# Substitutions in a nanobody against Immunity protein 50

Our target was Immunity protein 50 of a polymorphic toxin system from Streptosporangiaceae.

Target sequence, possibly a single domain: MGDDRYPGRLVLPLSFPGRRFRMWSYLPTHSELVLRTEFDPSAPHIELLFKPVHRIDLPVTMDGGLIIDVGDHPADDANTAVTFTVANDHFTGHVIADHLLLREEQRAKYSPFSLFHGYLRSDFTR

Starting nanobody, numbered sequentially along its chain: QVQLQESGGGLVQPGGSLRLSCAASGTTLSRKPMGWYRQAPGKERELVASIIGPSSTRYAESVEGRFTISRDNVKNTLYLQMNSLKPEDTAMYYCRDLLRGSWGQGTQVTVSS

The two are predicted to dock like this:
């Protein structure tokens, strides 16, 4: 069964033409990597959450659009990890992680908070 | 601005082969995420094959094993090698710059006895 929440063959490739992405945050508690579009009020705000992340090989700023897919073969057979290919005209990079989640929202203003805010808004220190 | 020009279509018998070419003007194709789409009469365009990195290709289930996407950086040309063609492969074929979303005019492939 293709897992409905897996970003594999059911929803890939993801393409974000013309968008500029940055590595926004890495939270070691659950090994979560968020890539996020630069603020642009004329286009959807987009966040990509990989979790848990096992390996990251990406530039920190990704200008000129972004495509995310899985390769022709799954990651190593050892587990549930997936090798996600992340690329544009300038680079081919990879993230090895179990899951990829996508959130989109129209924003009129810049916000420092992630769209995964409720998930990333941990108050563990309280 | 990328402009794309497809060529290599034509009429072919079932079981035959064709190689489609896509040339881009004003840019190089190396490293560009590219794809081939097709549209049969009365149907929506569908992705047939994509190449987003040197070893990162994917194919529609209906063409896997028969079609091969490739890129020749010396000739600055994207290819779609189509083998074991079937009547259901009849369609207008388009190359696409996946990031910019631009389309060419297409090249017709007709598979008929």
């Amino acid at each position: 069964m293709g897992d409905d929440r897996y970003p594999g063959r059911l929803v890939l490739p993801l393409s974000f033409p013309g968008r500029r992405f940055r590595m926004w945050s890495y939270l070691p508690t659950h090994s979560e990597l968020v890539l996020r579009t630069e603020f642009d009020p004329s286009a959807p705000h987009i966040e990509l959450l990989f979790k848990p992340v096992h390996r990251i090989d990406l530039p920190v700023t990704m200008d000129g659009g972004l495509i995310i897919d899985v390769g022709d073969h799954p990651a190593d057979d050892a587990n549930t990890a997936v090798t996600f290919t992340v690329a544009n005209d300038h680079f081919t990079g990879h993230v090895i992680a179990d899951h990829l989640l996508l959130r989109e929202e129209q924003r009129a203003k810049y916000s420092p908070f992630s769209l995964f805010h409720g998930y990333l808004r941990s108050d563990f220190t309280r | 601005q990328v402009q794309l020009q497809e060529s290599g279509g034509g009429l072919v018998q079932p079981g035959g082969s064709l190689r489609l070419s896509c040339a881009a003007s004003g840019t190089t194709l190396s490293r560009k995420p590219m794809g081939w789409y097709r549209q049969a009469p009365g149907k929506e365009r569908e992705l047939v094959a994509s190449i987003i990195g040197p070893s990162s290709t994917r194919y529609a289930e209906s063409v896997e094993g028969r079609f091969t996407i490739s890129r020749d950086n010396v000739k600055n040309t994207l290819y779609l090698q189509m083998n074991s063609l079937k009547p259901e492969d009849t369609a207008m074929y388009y190359c696409r710059d996946l990031l910019r979303g631009s389309w060419g005019q297409g090249t017709q492939v007709t598979v008929s006895s």

Every structure and binding outcome here came from prediction, and none from measurement.

## Pro33→Ala and Pro54→Lys

Upon these substitutions, the predicted complex formed more readily. In the binder's CDR1, alanine kept proline's contact with target Ile67 but lost target Asn88. In CDR2, lysine gave up proline's packing on target Thr92, while binder Ser50 gained a hydrogen bond to target Asp69. Removing prolines may have let the loops settle, though the contacts hardly explained the gain. This variant became the incumbent.

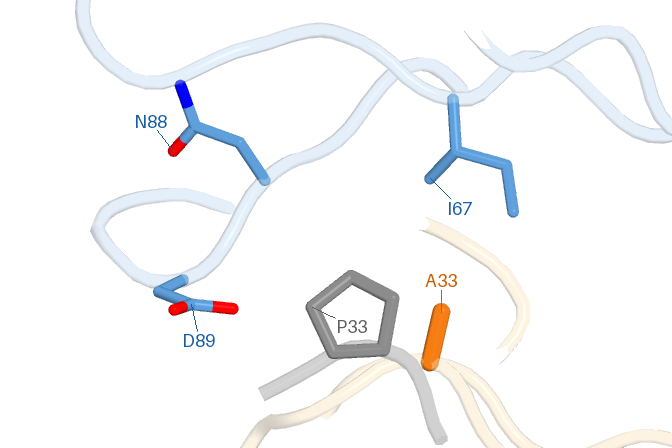
Pro33→Ala near target Ile67, Asn88 and Asp89, with the old side chain gray, the new one orange and target residues blue. These views use one predicted model apiece and draw its polar contacts as dashes; the description keeps to bonds found in a majority of the models.

## Leu29→Phe and Ile52→Asp

With this pair, the binder was expected to bind far less tightly, and no reliable pose emerged. Binder Leu29, in CDR1, had made no lasting contact, while Ile52, in CDR2, had rested against target Asp69 and Thr85. Aspartate there might have repelled target Asp69 in that arrangement, but we could not rule out the phenylalanine.

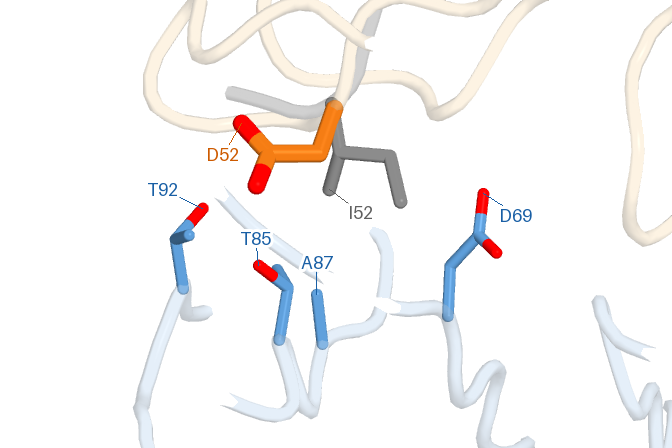
Ile52→Asp overlaid on the earlier pose, near target Asp69 and Thr85.

## Arg58→Ser and Leu98→Tyr

The predicted verdict on this step was strongly destabilizing for binding, with the binder's placement uncertain. Its CDR2 Arg58 had formed a salt bridge with target Asp69 and a hydrogen bond to the backbone of target Leu12, both probably beyond serine's reach. Meanwhile, a bulkier tyrosine replaced the CDR3 leucine that lay against target Ile67.

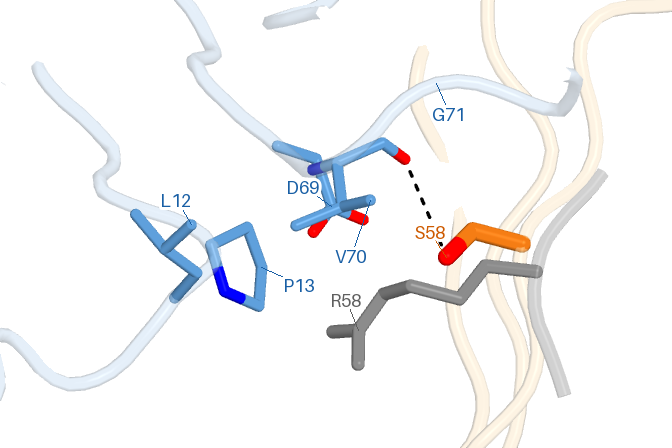
Arg58→Ser near target Leu12, Asp69 and Val70.

## Arg31→Ser and Arg58→Gln

Following these substitutions, the modelled complex was much less stable. Binder Arg31, in CDR1, had only grazed target Asn88 and Asp89, and serine held no contact. Glutamine touched target Val70 and Gly71 and hydrogen-bonded to the Val70 backbone, but lost the salt bridge. Removing two positive charges beside target aspartates was a plausible cost.

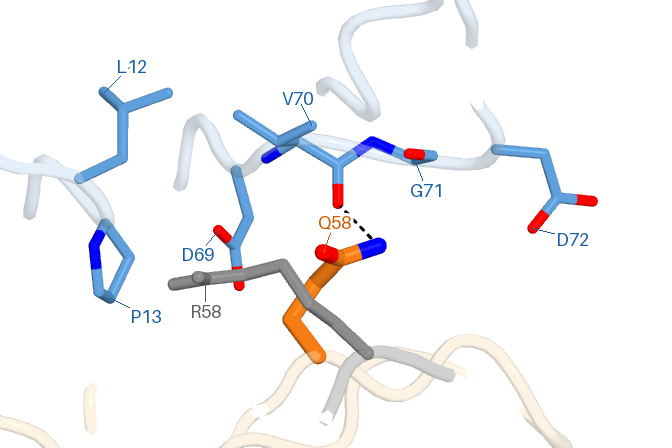
Arg58→Gln near target Asp69, Val70 and Gly71.

## Ile52→Leu and Arg100→Ser

If both were made, the prediction said, the binder would bind worse. Leucine kept isoleucine's contacts with target Asp69 and Thr85 and added target Ile67. Serine, in CDR3, lost arginine's salt bridge to target Asp89 and offered nothing in return, making it the likelier cause.

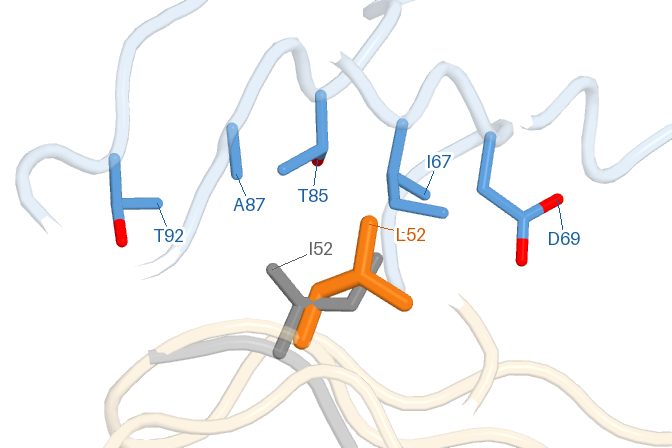
Ile52→Leu near target Ile67, Asp69 and Thr85.

## Ala33→Leu and Ser56→His

Once these were introduced, the predicted interaction weakened sharply, leaving no trustworthy pose. Binder Ala33 had sat against target Ile67, and CDR2 Ser56 had brushed target Thr85, Thr92 and His94. Both replacements were larger, so either could have crowded the interface.

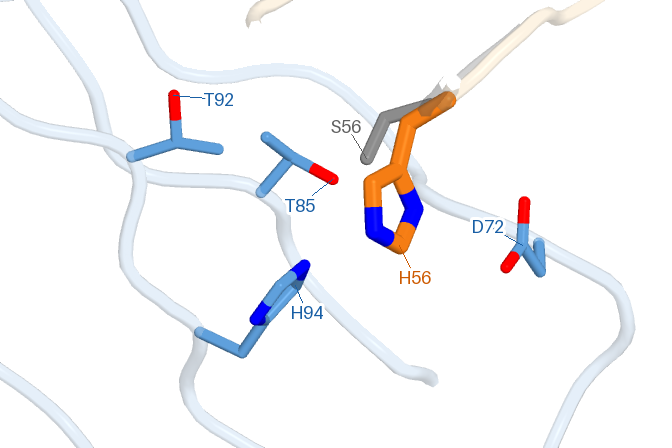
Ser56→His overlaid on the earlier pose, near target Thr85, Thr92 and His94.

## Ser56→Thr and Arg58→Lys

Upon this step, the predicted complex formed about as readily. Threonine turned a glancing contact into packing and a hydrogen bond with target Thr85. Lysine preserved the salt bridge to target Asp69 and reached target Asp72, but lost target Leu12 and Val70. Binder Ser50 also lost its hydrogen bond. Gains and losses apparently balanced, and the incumbent stayed.

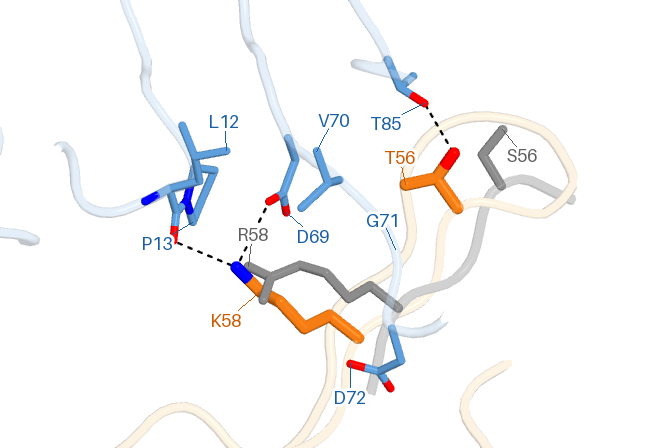
Ser56→Thr and Arg58→Lys near target Asp69, Asp72 and Thr85.

## Thr57→Ile and Leu98→Trp

With these substitutions, the binder was expected to bind less tightly. Isoleucine, in CDR2, lost threonine's faint contact with target Gly71 and Asp72. Tryptophan extended leucine's packing from target Ile67 to Pro13 and Asp69, yet binder Ser50, Arg58 and Leu99 each lost a hydrogen bond. The large ring may have gained surface by displacing its neighbours.

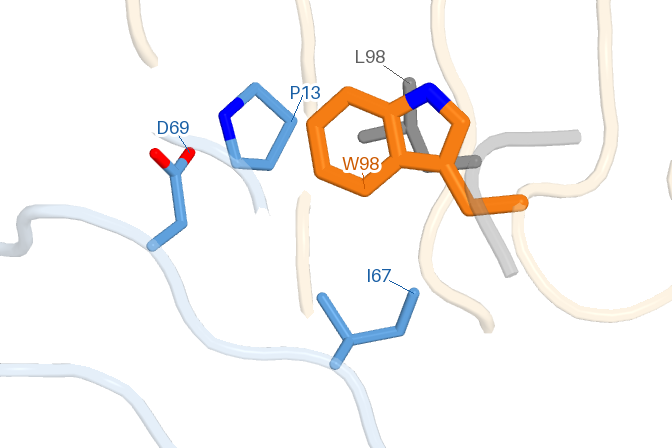
Leu98→Trp near target Pro13, Ile67 and Asp69.

## Gly53→Ser and Leu99→Ile

The computed verdict here was heavily destabilizing for binding, and the pose was unresolved. Binder Leu99, in CDR3, had nestled against target Pro17, Gly65 and Leu66, with a backbone hydrogen bond to target Ser15. Isoleucine branches nearer the backbone and may have fitted poorly. Alternatively, CDR2 may have needed the flexibility of Gly53, which had only skimmed target Thr92.

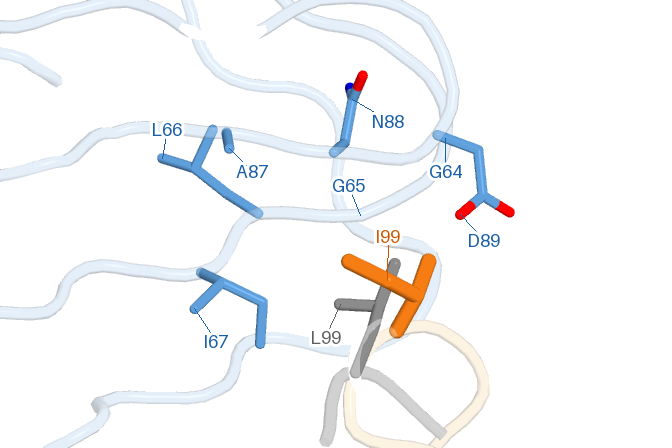
Leu99→Ile near target Gly65, Leu66 and Ile67.

## Gly53→Pro and Leu98→Ala

Following this pair, the predicted complex was far less stable and had no dependable geometry. Proline restricts the backbone where glycine frees it, and alanine would offer target Ile67 much less hydrophobic surface than leucine had. Either could have accounted for the drop.

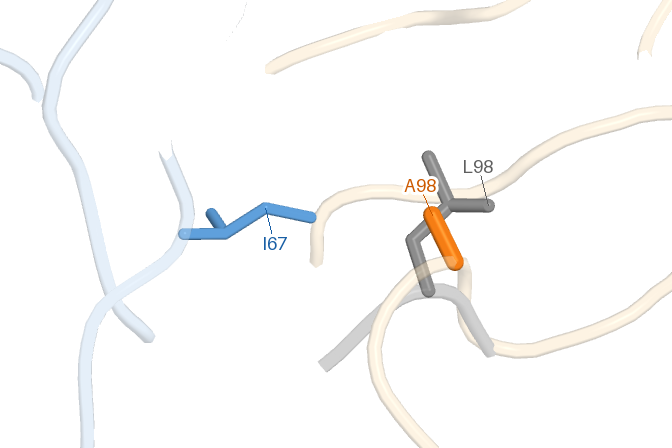
Leu98→Ala overlaid on the earlier pose, near target Ile67.

## Lys32→Asp and Leu99→Arg

If these were made, the binder was predicted to bind much worse, with no clear docking position. Its CDR1 Lys32 had formed a salt bridge with target Asp89, so aspartate risked turning attraction into repulsion. Arginine brought a charge to leucine's largely nonpolar seat by target Pro17 and Leu66.

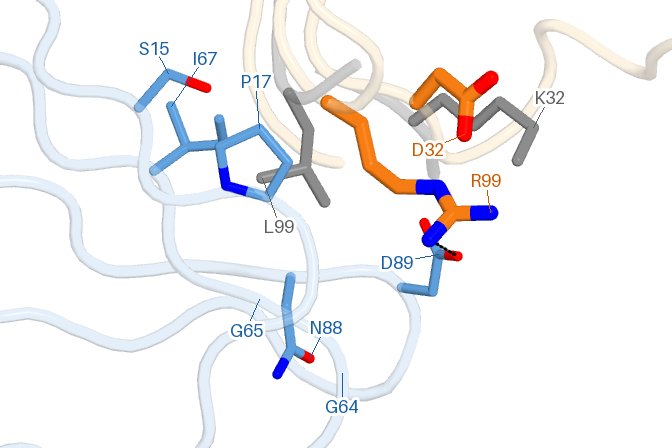
Lys32→Asp and Leu99→Arg near target Pro17, Gly65 and Asp89.

## Ile52→Leu and Arg58→Phe

Once this pair was introduced, the modelled interaction weakened greatly, and no convincing pose remained. Leucine at binder position 52 had earlier kept its contacts, so suspicion fell on phenylalanine, which could supply neither arginine's salt bridge to target Asp69 nor its hydrogen bond to target Leu12.

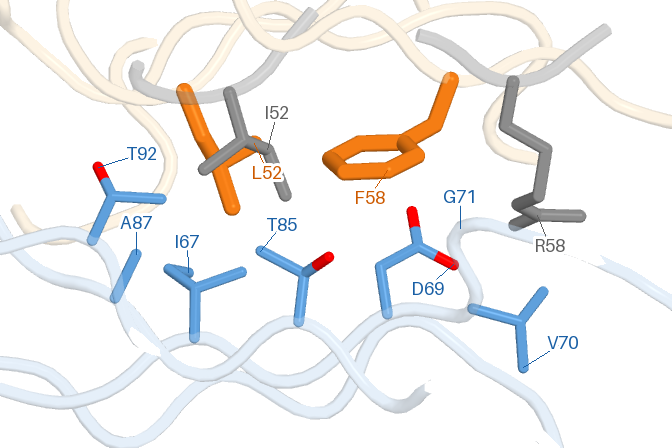
Ile52→Leu and Arg58→Phe near target Asp69, Val70 and Thr85.

## Ile52→Asp and Arg58→Tyr

Upon these substitutions, the predicted complex formed far more readily, and the binder shifted on the target. Aspartate left target Asp69 and Thr85, packed against target Phe91, and hydrogen-bonded to both the backbone and side chain of target Thr92. Tyrosine gave up the salt bridge and lay against target Gly71 and Thr85.

The neighbours changed partners too. Binder Ala33 moved from target Ile67 to Asn88 and made a backbone hydrogen bond to target Asp89, while binder Lys32 lost its salt bridge. Framework Tyr37 replaced Ser50 as the binder's hydrogen-bond partner for target Asp69.

Remember that the same aspartate had fared badly alongside Leu29→Phe. Its value may have depended on the shifted pose, but neither substitution was tested alone. We carried both forward in the new incumbent.

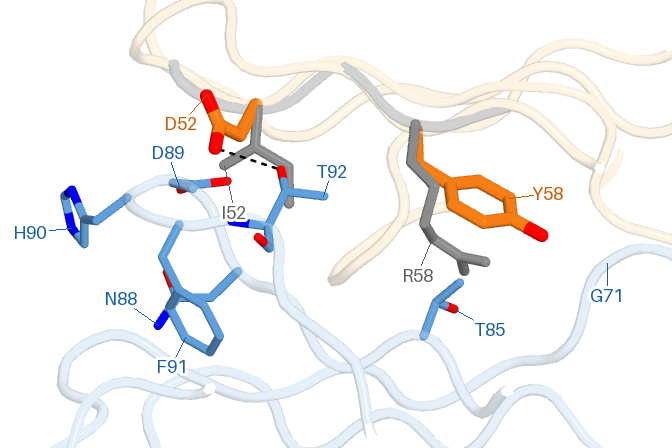
Ile52→Asp and Arg58→Tyr near target Gly71, Thr85, Phe91 and Thr92, with the old binder overlaid on the new pose.

## Arg31→Met and Lys54→Asn

With this step, the binder was expected to bind far less tightly, and its pose became uncertain. Binder Lys54 had come to rest on target His90, while binder Arg31 only brushed target Asp89. Shortening the lysine, or removing two positive charges near that aspartate, might have been responsible.

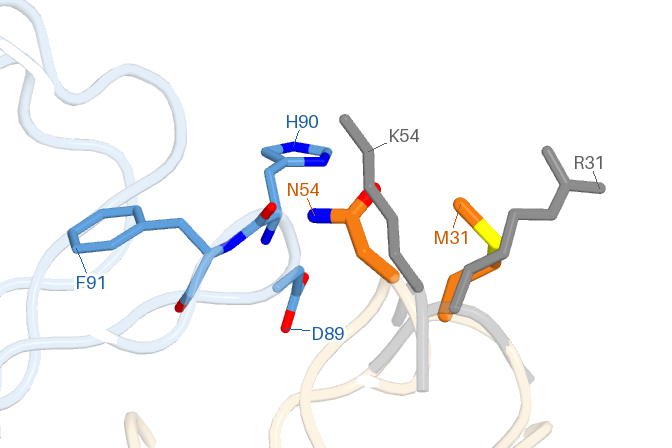
Arg31→Met and Lys54→Asn overlaid on the earlier pose, near target Asp89 and His90.

## Arg31→Lys and Gly53→Leu

The predicted verdict on this variant was strongly destabilizing for binding. Lysine kept arginine's light touch on target Asp89. Leucine retained glycine's backbone hydrogen bond to that residue and added packing on it and target His90. However, binder Ala33 lost target Asn88, and framework Glu44 lost target His73. The added bulk may have tilted the binder away.

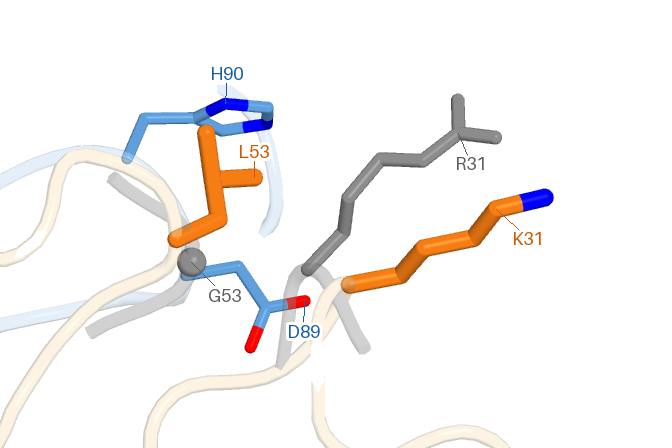
Arg31→Lys and Gly53→Leu near target Asp89 and His90.

## Leu98→Phe and Leu99→Phe

Following these substitutions, the computed complex was much less stable, without a credible pose. Both binder leucines had touched target Ile67, and Leu99 had also fitted against target Gly65, Leu66 and Asn88. Phenylalanine kept the hydrophobic character, so size or shape was the likelier problem.

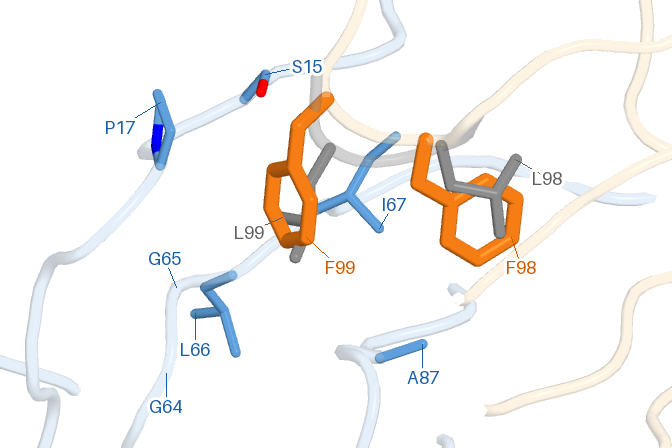
Leu98→Phe and Leu99→Phe near target Gly65, Leu66 and Ile67.

## Ala33→His and Ser56→Tyr

If both were made, the model said, the binder would bind far worse and could not be placed reliably. Binder Ala33 and Ser56 had approached closely enough for backbone hydrogen bonds with target Asp89 and Thr92, respectively. Rings at those positions probably prevented so close an approach.

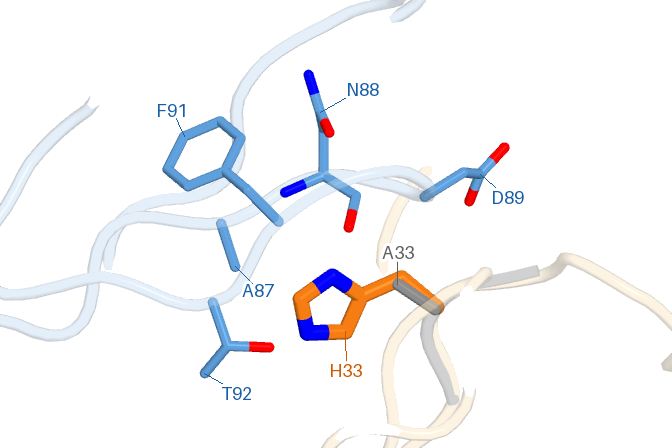
Ala33→His overlaid on the earlier pose, near target Asn88 and Asp89.

## Asp52→Ile and Lys54→Arg

Once these were introduced, the predicted interaction weakened steeply, and no firm pose survived. Isoleucine's side chain could not reproduce aspartate's hydrogen bonds to target Thr92. Arginine kept the positive charge beside target His90, so the reversion seemed the likelier cause, although this step did not isolate it.

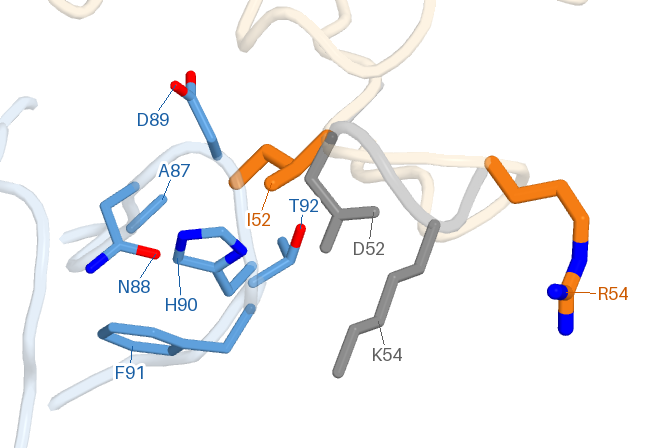
Asp52→Ile and Lys54→Arg overlaid on the earlier pose, near target His90, Phe91 and Thr92.

## Arg31→Ser and Arg100→His

Upon this pair, the predicted complex formed less readily. Serine still grazed target Asp89, but histidine exchanged arginine's salt bridge with that residue for packing on target Pro17. Binder Glu44 also lost target His73. As with Arg100→Ser, the missing salt bridge was a plausible explanation.

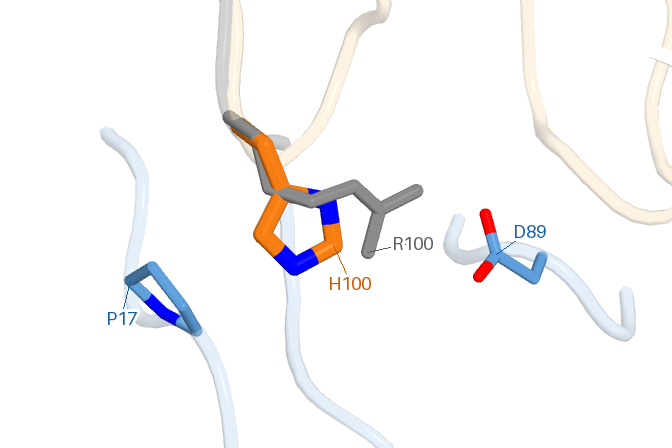
Arg100→His near target Pro17 and Asp89.

## What this target wanted from a binder

The best design carried Pro33→Ala, Ile52→Asp, Pro54→Lys and Arg58→Tyr. It was predicted to bind far better than the starting nanobody, with a confidently modelled interface.

Final sequence: QVQLQESGGGLVQPGGSLRLSCAASGTTLSRKAMGWYRQAPGKERELVASIDGKSSTYYAESVEGRFTISRDNVKNTLYLQMNSLKPEDTAMYYCRDLLRGSWGQGTQVTVSS

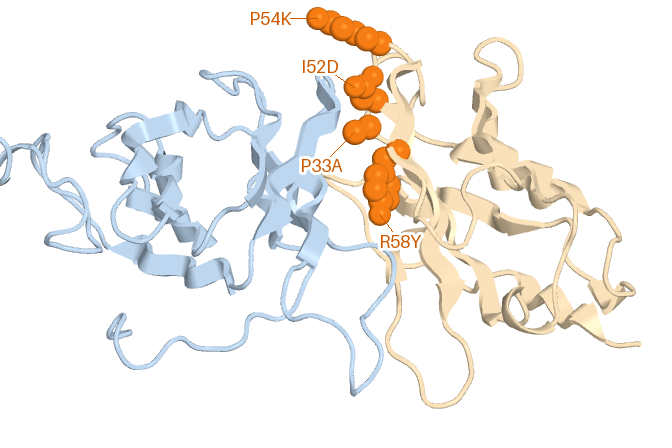
The whole final complex, with the target pale blue, the binder pale orange and side chains that differ from the start as orange spheres.

Because substitutions came in pairs, our lessons for single positions remained inferences. In CDR3, the predictions favored leucines at 98 and 99 against target Ile67 and its neighbours, and Arg100 for a salt bridge to target Asp89. In CDR2, they favored Asp52, hydrogen-bonded to target Thr92, together with Tyr58 against target Gly71 and Thr85, while binder Lys54 covered target His90. Small residues at binder positions 33, 53 and 56 appeared to let the backbone approach target Asp89 and Thr92.

The framework contributed too, with binder Tyr37 and Leu47 meeting target Asp69, binder Glu44 meeting target His73, and binder Ser62 meeting target Asp72. None of these was varied.

The predictions argued against bulky side chains at those small positions, against reshaping the CDR3 leucines, and against removing positive charge near target Asp89. What they favored was a close fit that preserved hydrogen bonds across the interface, even where a larger side chain offered more packing.